# Editing a helical minibinder against thioredoxin TrxC

The target was thioredoxin TrxC from Hyphomicrobiales, a member of a family of small proteins that exchange disulfide bonds.

Target sequence, which may be one domain of the protein: MSGPTLFTCASCGRKNRAPEGKPLEAARCGVCKTPLFADHPADVDEATFKRIAGGDDLPVVVDVWAPWCGPCRTMAPAFAQAAETMKGRMRFIKVNADTAPGLMQAYGIQGIPTMLMFKGGTLVNRVSGALPAGQIVSWASQGA

Starting binder, 80 residues: HMHRGREMRRIRRIIRRIRRIMRILERLYRRVERLKERNKGDGRLARRLQMILEFLHNQQFRLRMRRIMLKMRLKELKAQ

The predicted pose of the binder on its target:
């Protein structure tokens, strides 16, 4: 990978550049010092989702979920496990469907949980339904 | 002007009905979920109960989305 790798801080929204030769999973925001790759997927609002999915150089996997959704609650530990497995290679975030109507409309989401995968601001893959961690990793690796 | 007020009242009534139905669906979902767990050794029954859970979840999703869209419509009408 040549050139700087850009990441949006999920906490403050500032774009960050990964230094070459250092592990990406250890990177912190230069402004707010929050780890850019937390051990658990960040819960982000729709505005932050747009910044990350549209601006980050790493592939972004998005879990679209809601608190009332039984299958979403079932998938949550698997999504976190997949995020840990792929830390530094892909970015995993969560968006609550109840507070993201624009996302639901823009991507025609007709069921949750739904995972979306973005590369370079472009939706490159999607899947609906709860999956175990190994299948989440396999699915995300295919889109990469 | 007068049409806006009637539309807002109608939308509020629909939102209240949706909330009531959502509570019923959540209770049913939890009850069927418990029944499926108690009967997980009966493969045919467990499959049928899973189909019911999927139906209930789909109805919860549709009603939640409709409630969100109606709330957005209320905000638009208030801003006029």
């Amino acid at each position: 990978m040549s050139g700087p790798t850009l990441f949006t801080c999920a906490s403050c929204g500032r774009k960050n550049r990964a230094p070459e030769g250092k592990p990406l999973e250890a990177a912190r925001c230069g402004v707010c010092k929050t780890p850019l790759f937390a051990d658990h997927p960040a819960d982000v609002d729709e505005a932050t989702f747009k910044r990350i999915a549209g601006g980050d150089d790493l592939p972004v996997v998005v879990d679209v979920w809601a608190p009332w959704c039984g299958p979403c609650r079932t998938m949550a530990p698997a999504f976190a496990q997949a995020a840990e497995t792929m830390k530094g290679r892909m970015r995993f975030i969560k968006v609550n469907a109840d507070t993201a109507p624009g996302l639901m409309q823009a991507y025609g989401i007709q069921g949750i949980p739904t995972m979306l995968m973005f590369k370079g601001g472009t939706l490159v893959n999607r899947v609906s339904g709860a999956l175990p961690a190994g299948q989440i990793v396999s699915w995300a690796s295919q889109g990469a | 002007h007068m049409h806006r007020g009637r539309e807002m009242r109608r939308i509020r009534r629909i939102i209240r009905r949706i909330r009531r139905i959502m509570r019923i669906l959540e209770r049913l979902y939890r009850r069927v979920e418990r029944l499926k767990e108690r009967n997980k050794g009966d493969g045919r029954l467990a499959r049928r109960l899973q189909m019911i859970l999927e139906f209930l979840h789909n109805q919860q999703f549709r009603l939640r989305m409709r409630r969100i869209m109606l709330k957005m419509r209320l905000k638009e009408l208030k801003a006029q």

The site on the target comprised loop residues P67, W68, C69, A97, D98, A100 and I109 to I112, together with helical residues G70, P71, R73, P101, M104 and Q105. It offered a mix of nonpolar side chains, backbone groups available for hydrogen bonding and a few charges.

All structures and binding outcomes here were predictions, with no laboratory measurements behind them. Each mutant was compared with the baseline, meaning the best design up to that point. The first baseline was the starting binder, which could not be placed on the target with confidence.

## R38E

The bottom line on R38E was that predicted binding stayed about the same. The edit reversed a charge in the binder's helix 1, but neither version had a reliable pose, so there were no contacts to compare. It was not kept.

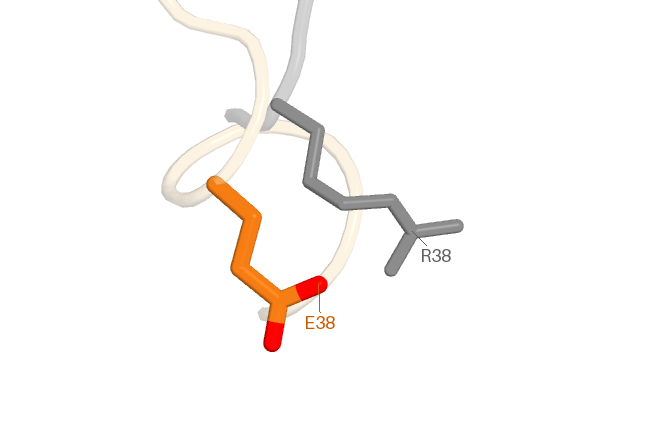
Close-up of R38E, with the old side chain gray and the new one orange; target residues, blue in these close-ups, were too distant to draw. Dashes in these pictures mark polar contacts in a single prediction; the description keeps to bonds found in a majority of the models.

## I68Q

It would seem that I68Q left predicted affinity far higher. With glutamine replacing isoleucine in helix 2, the binder took up a confident pose, in which Q68 only grazed target P101. A polar, flexible side chain may have suited this spot better than a branched, nonpolar one, but so faint a contact did not explain the size of the gain. This mutant became the baseline.

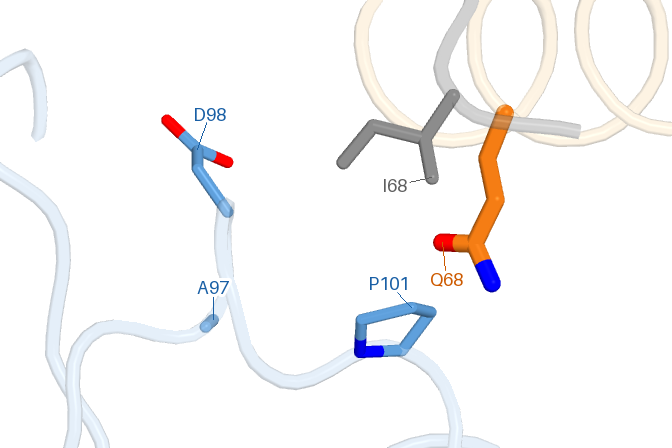
Close-up of I68Q with target A97, D98 and P101.

## E26V, R30W and E33Y

Judged against the baseline, the E26V/R30W/E33Y mutant's predicted hold was far looser. Along helix 1, E26 had rested against target W68, R30 had lain against target R73 despite their like charges, and E33 had formed a salt bridge with that same arginine. The mutant had no dependable pose. Tyrosine could not replace the charge of E33, a plausible cause, though the edits were not separated. All were dropped.

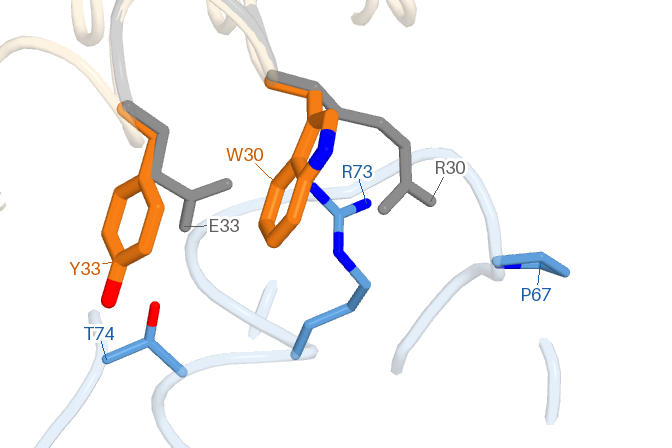
E33Y and R30W laid onto the earlier design's pose, with target P67, R73 and T74.

## Y29K, H57M, Q60N and F61Y

Y29K, H57M, Q60N and F61Y amounted to a large loss for predicted binding. Binder Y29 had covered target G70 and P71. In helix 2, H57 had nestled against target C69, P71 and I112 and hydrogen-bonded to the I112 backbone. Binder Q60 had touched target W68 and bonded to its backbone, while binder F61 had sat among target W68, M104, Q110, G111 and I112. With so much of the interface altered, the binder could no longer be placed reliably, and the baseline stood.

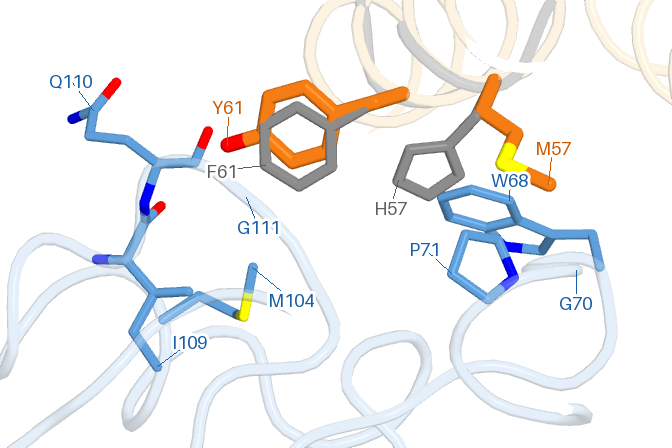
F61Y and H57M laid onto the earlier design's pose, with target residues including W68, P71, M104 and G111.

## R6E

The computed affinity of R6E came out about even with the baseline. Neither arginine nor glutamate at this early helix 1 position kept a contact with the target, which probably explained why the charge reversal mattered little. It was not carried forward.

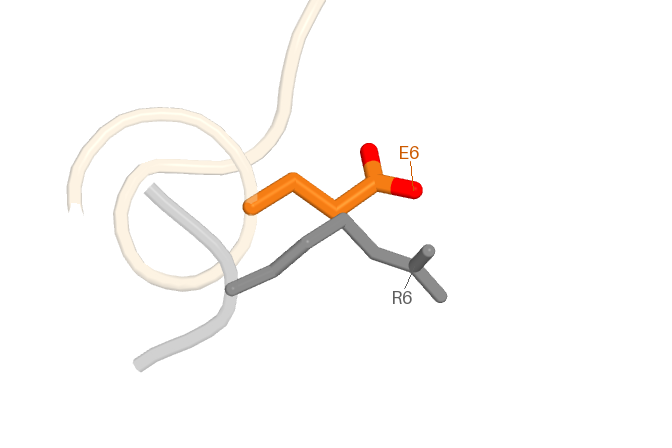
Close-up of R6E, with no target residue near enough to draw.

## M2L

In terms of predicted binding, M2L was neither a gain nor a loss. It exchanged nonpolar side chains at the start of helix 1, where neither engaged the target. Elsewhere, binder R64 came to rest against target D98, without evident benefit. The baseline was unchanged.

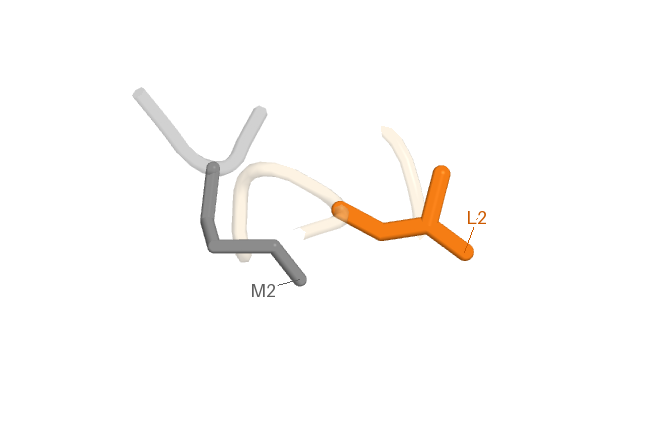
Close-up of M2L, with no target residue in drawing range.

## R10L, I24R, L63A and M72L

The bottom line on R10L, I24R, L63A and M72L was improved predicted binding. Positions 10 and 24 lay in helix 1 and positions 63 and 72 in helix 2, and none touched the target consistently before or after. The contacts therefore did not explain the gain, although an effect on the binder's own fold was possible. All four edits entered the baseline.

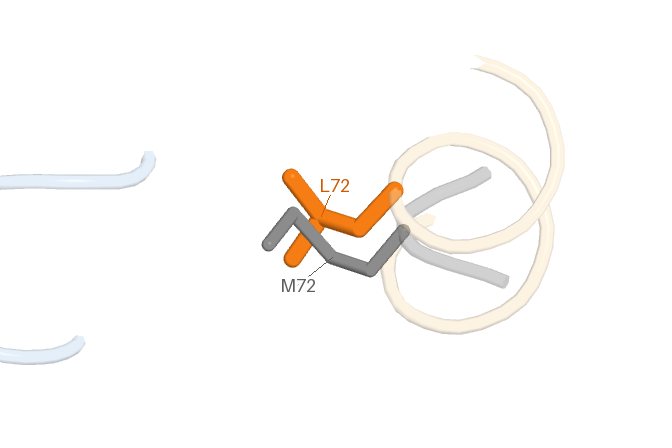
Close-up of M72L, with no target residue close enough to show.

## M22Q, E26H and R64K

It appeared that M22Q, E26H and R64K left modelled affinity far lower. Binder M22, E26 and R64 had all leaned on target W68. R64, in helix 2, had also hydrogen-bonded to the backbone of target A97 and formed a salt bridge with target D98. No reliable pose remained. Lysine kept the charge but lacked arginine's flat guanidinium group, and glutamine made position 22 more polar, so the packing around the tryptophan may have suffered from both helices. The edits were discarded.

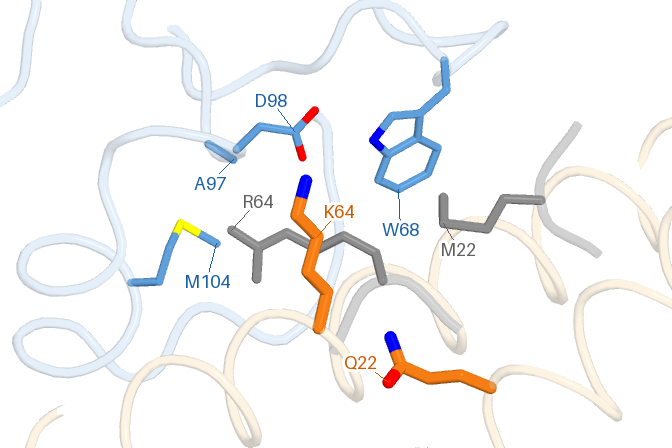
R64K and M22Q with target W68, A97, D98 and M104.

## Y29K, R30Y and F61M

Against the baseline, the Y29K/R30Y/F61M mutant was predicted to grip far more loosely. Binder Y29 had lain on target G70, binder R30 had been near target R73, and binder F61 had occupied the patch between target W68 and I112. The mutant's placement was uncertain. Losing the aromatic rings at 29 and 61 could have removed useful packing surface, but the edit at 30 might have contributed too. None was kept.

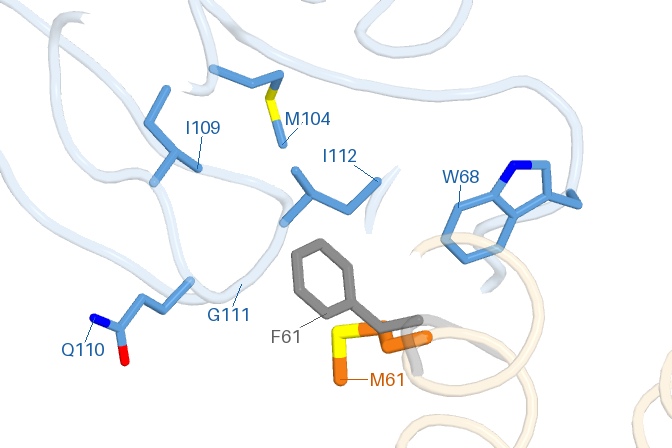
F61M laid onto the earlier design's pose, with target W68, M104 and I109 to I112.

## Y29H, R30G and R64Y

Taken together, Y29H, R30G and R64Y were a loss for predicted binding. The smaller binder H29 only brushed target G70 and P71, and G30 made no lasting contact. Binder Y64 kept the hydrogen bond to the target A97 backbone and lay against target W68, A97 and M104, but gave up the salt bridge with target D98. Binder F61 also lost its packing with target W68, as did binder Q68 with target P101, suggesting a less snug fit overall. The baseline stayed.

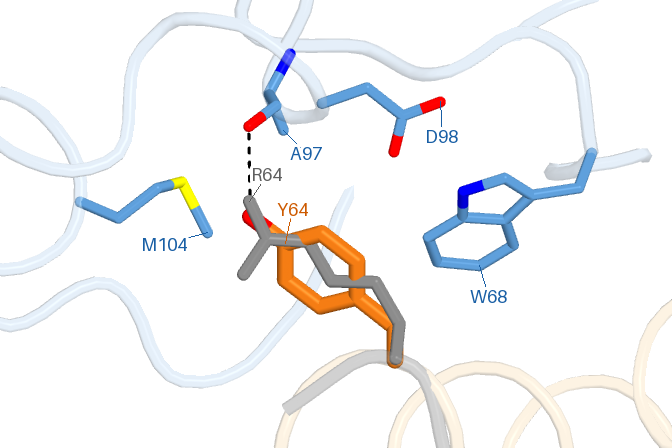
R64Y with target W68, A97, D98 and M104.

## H3S, M51R, Q60G and Q68I

The predicted affinity of H3S/M51R/Q60G/Q68I came out far behind the baseline. Binder H3 and M51 had had no regular partners on the target. Q60G, however, removed the side chain that bonded to the backbone of target W68, and Q68I replaced the glutamine now resting on target P101. The confident pose disappeared, consistent with the earlier behaviour of isoleucine at 68, though a glycine within helix 2 could also have hurt. The mutant was set aside.

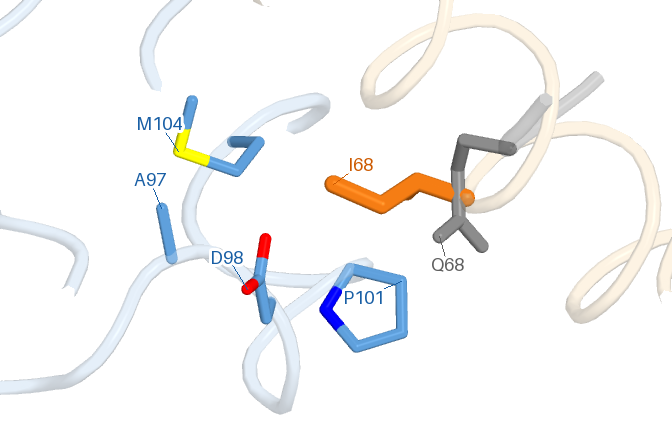
Q68I with target A97, D98, P101 and M104.

## R30Q

For predicted binding, R30Q was a large step backward. Binder R30 had sat close to the like-charged target R73, so neutralizing it might have looked helpful. Yet Q30 scarcely reached that arginine, and the salt bridge between binder E33 and target R73 was lost. R30 may have helped arrange these side chains, although the earlier mutant containing R30G had fared less badly, leaving the mechanism uncertain. R30 was retained.

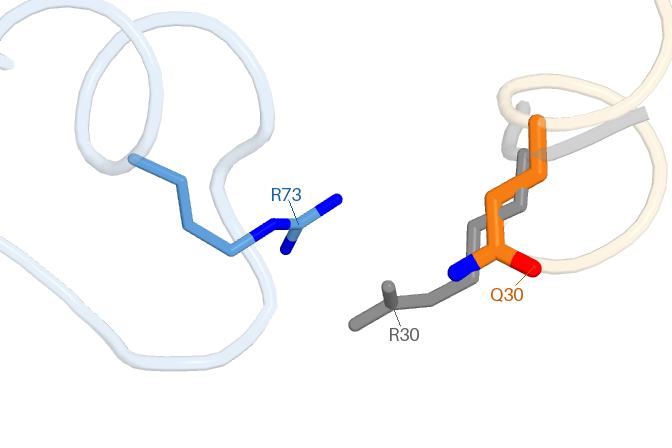
R30Q with target R73.

## M22R, F61M and Q68N

The upshot of M22R, F61M and Q68N was far poorer predicted binding. Binder position 22 traded packing on target W68 for a salt bridge with target D98. Binder M61 still met target W68, G111 and I112 but no longer M104 or Q110, and the shorter binder N68 lost touch with target P101. Neither the new salt bridge nor a new contact between binder R64 and target M104 seemed to make up for the lost packing. The edits were dropped.

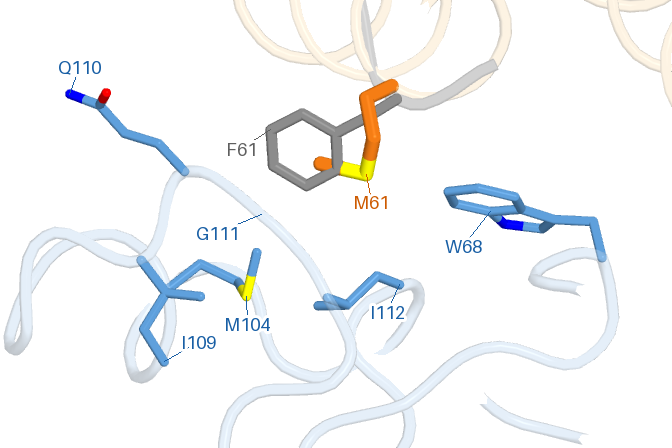
F61M with target W68, M104 and I109 to I112.

## M2L on the later baseline

It seemed that M2L, tried again, left computed affinity about where it had been. Binder position 2 still had no stable contact with the target. Binder R64 gained packing against target M104, with no clear effect, and M2 was kept.

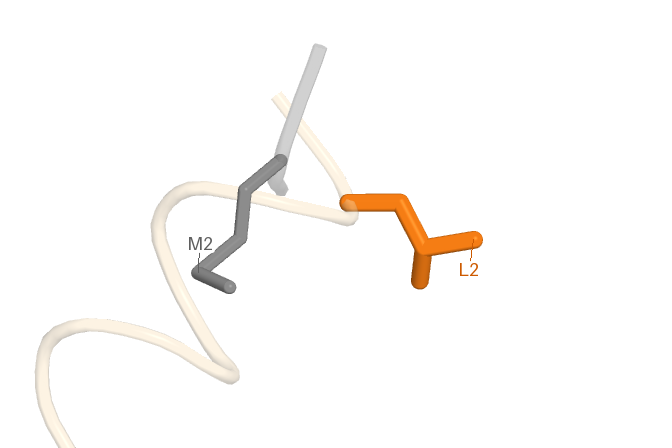
M2L with the old binder laid onto the new pose and no target residue near enough to draw.

## E26S, R30K and E33D

Compared with the baseline, the E26S/R30K/E33D mutant's modelled hold was far looser. Serine offered less surface than the glutamate that had touched target W68. The other edits preserved the charges facing target R73 while changing side-chain shape and reach. The binder had no trustworthy pose, hinting that geometry mattered along this face of helix 1, though E26S alone could have been responsible. The baseline stood.

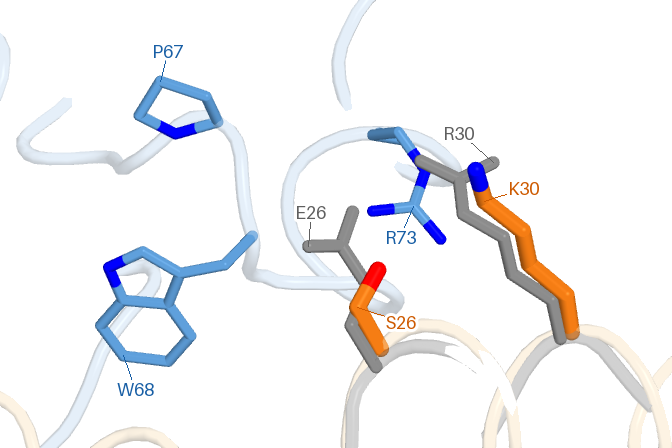
E26S and R30K laid onto the earlier design's pose, with target P67, W68 and R73.

## E26N, Y29F, Q60L and R64K

E26N, Y29F, Q60L and R64K added up to a heavy loss for predicted binding. Binder E26, Q60 and R64 had bordered target W68, and binder Y29 had lain over target G70. Leucine's side chain could not reproduce glutamine's hydrogen bond to the target backbone, and lysine may not have matched arginine's links to target A97 and D98. With no reliable pose, these remained inferences. Nothing was carried forward.

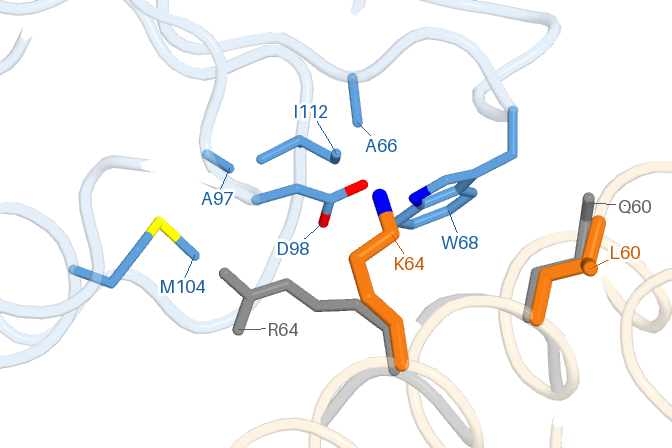
R64K and Q60L laid onto the earlier design's pose, with target residues including W68, A97, D98 and I112.

## F61Y

The expected affinity of F61Y fell far behind the baseline. Binder F61 had fitted among target W68, M104, Q110, G111 and I112, and adding just a hydroxyl was enough to leave the binder without a confident placement. The likely reading was that this largely nonpolar recess lacked either room or a hydrogen-bond partner for it. Phenylalanine stayed.

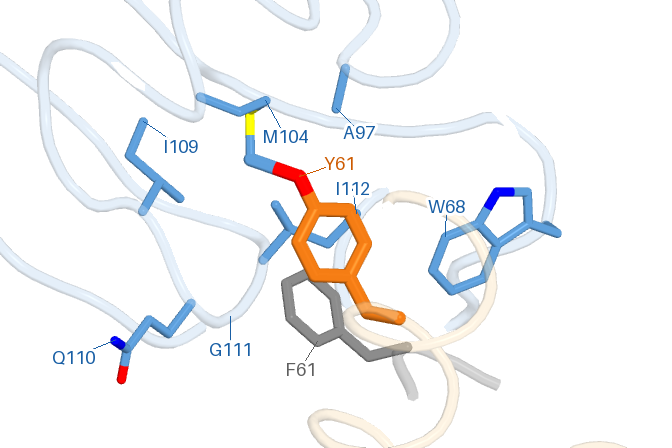
F61Y with target W68, A97, M104 and I109 to I112.

## E26K, Y29V, Q60I and R67Q

In terms of modelled binding, E26K, Y29V, Q60I and R67Q were a large step backward. They reversed a charge beside target W68, removed the ring over target G70, took away the amide bonded to the W68 backbone and neutralized an arginine that had just skimmed target D98. No dependable pose emerged. Valine's modest helix-forming tendency may have added to the cost, but no edit could be singled out. The baseline was retained.

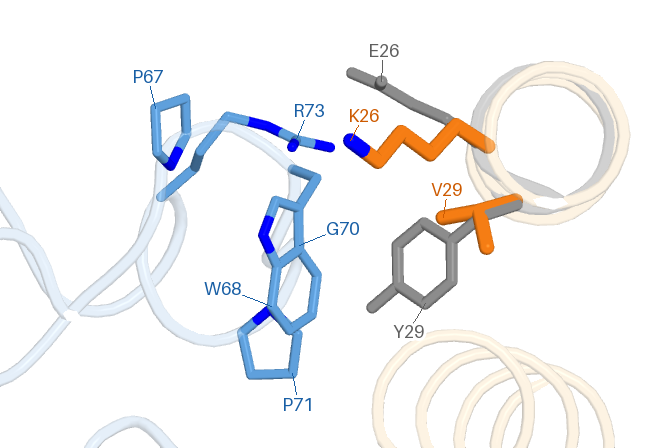
Y29V and E26K laid onto the earlier design's pose, with target P67, W68, G70, P71 and R73.

## R64S, K71R and K78E

The bottom line on R64S, K71R and K78E was greatly improved predicted binding. All three lay in helix 2. S64 still touched target W68 but gave up arginine's hydrogen bond to target A97 and salt bridge with target D98. Binder R71 lightly brushed D98, and position 78 stayed out of steady contact.

Meanwhile, binder Q68 took over the hydrogen bond to the target A97 backbone, and binder L72 settled against target P101. A small residue at 64 may have let this part of the helix seat more closely, but R64S was never tested alone. All three edits were kept.

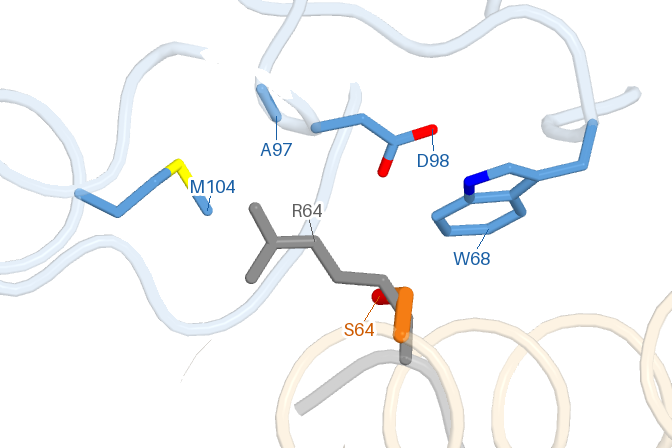
R64S with target W68, A97, D98 and M104.

## The resulting design

The last mutant was the best overall, with a confidently modelled interface and far better predicted binding than the start. It carried R10L, I24R, L63A, R64S, I68Q, K71R, M72L and K78E.

Final sequence: HMHRGREMRLIRRIIRRIRRIMRRLERLYRRVERLKERNKGDGRLARRLQMILEFLHNQQFRASMRRQMLRLRLKELEAQ

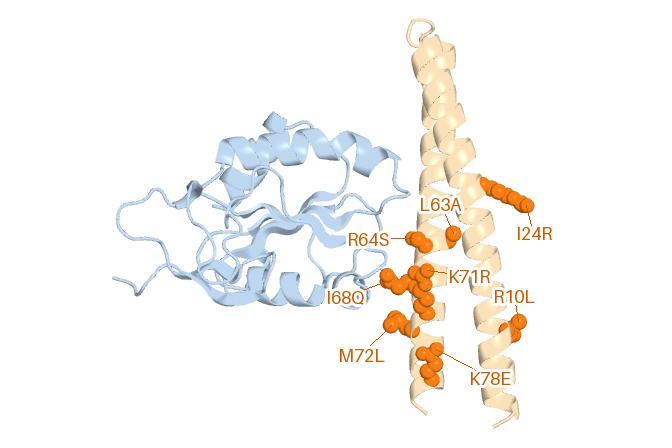
The whole final complex, with the target pale blue, the binder pale orange and side chains that differ from the start as orange spheres.

## What this target wanted from a binder

The predictions favored a binder that surrounded target W68 with M22, E26, Q60, F61 and S64. Single edits gave the clearest preferences: phenylalanine over tyrosine at binder position 61, arginine over glutamine at 30, and glutamine over isoleucine at 68, where the side chain ended up bonded to the target A97 backbone beside target P101.

Other preferences rested on modelled contacts and combined edits. These favored polar side chains able to reach the target backbone, with binder H57 bonding to target I112 and binder Q60 to target W68. They also favored tyrosine at 29 over target G70, leucine at 72 against target P101, and salt bridges from binder E33 to target R73 and from binder R67 to target D98. Binder position 64 needed neither bulk nor charge in the final design.

The predictions argued against adding a hydroxyl at 61, replacing R30 merely because it faced a like charge, or exchanging packing around target W68 for a new salt bridge. Changing several of the close interface residues at once was consistently unfavorable, even with substitutions that looked conservative.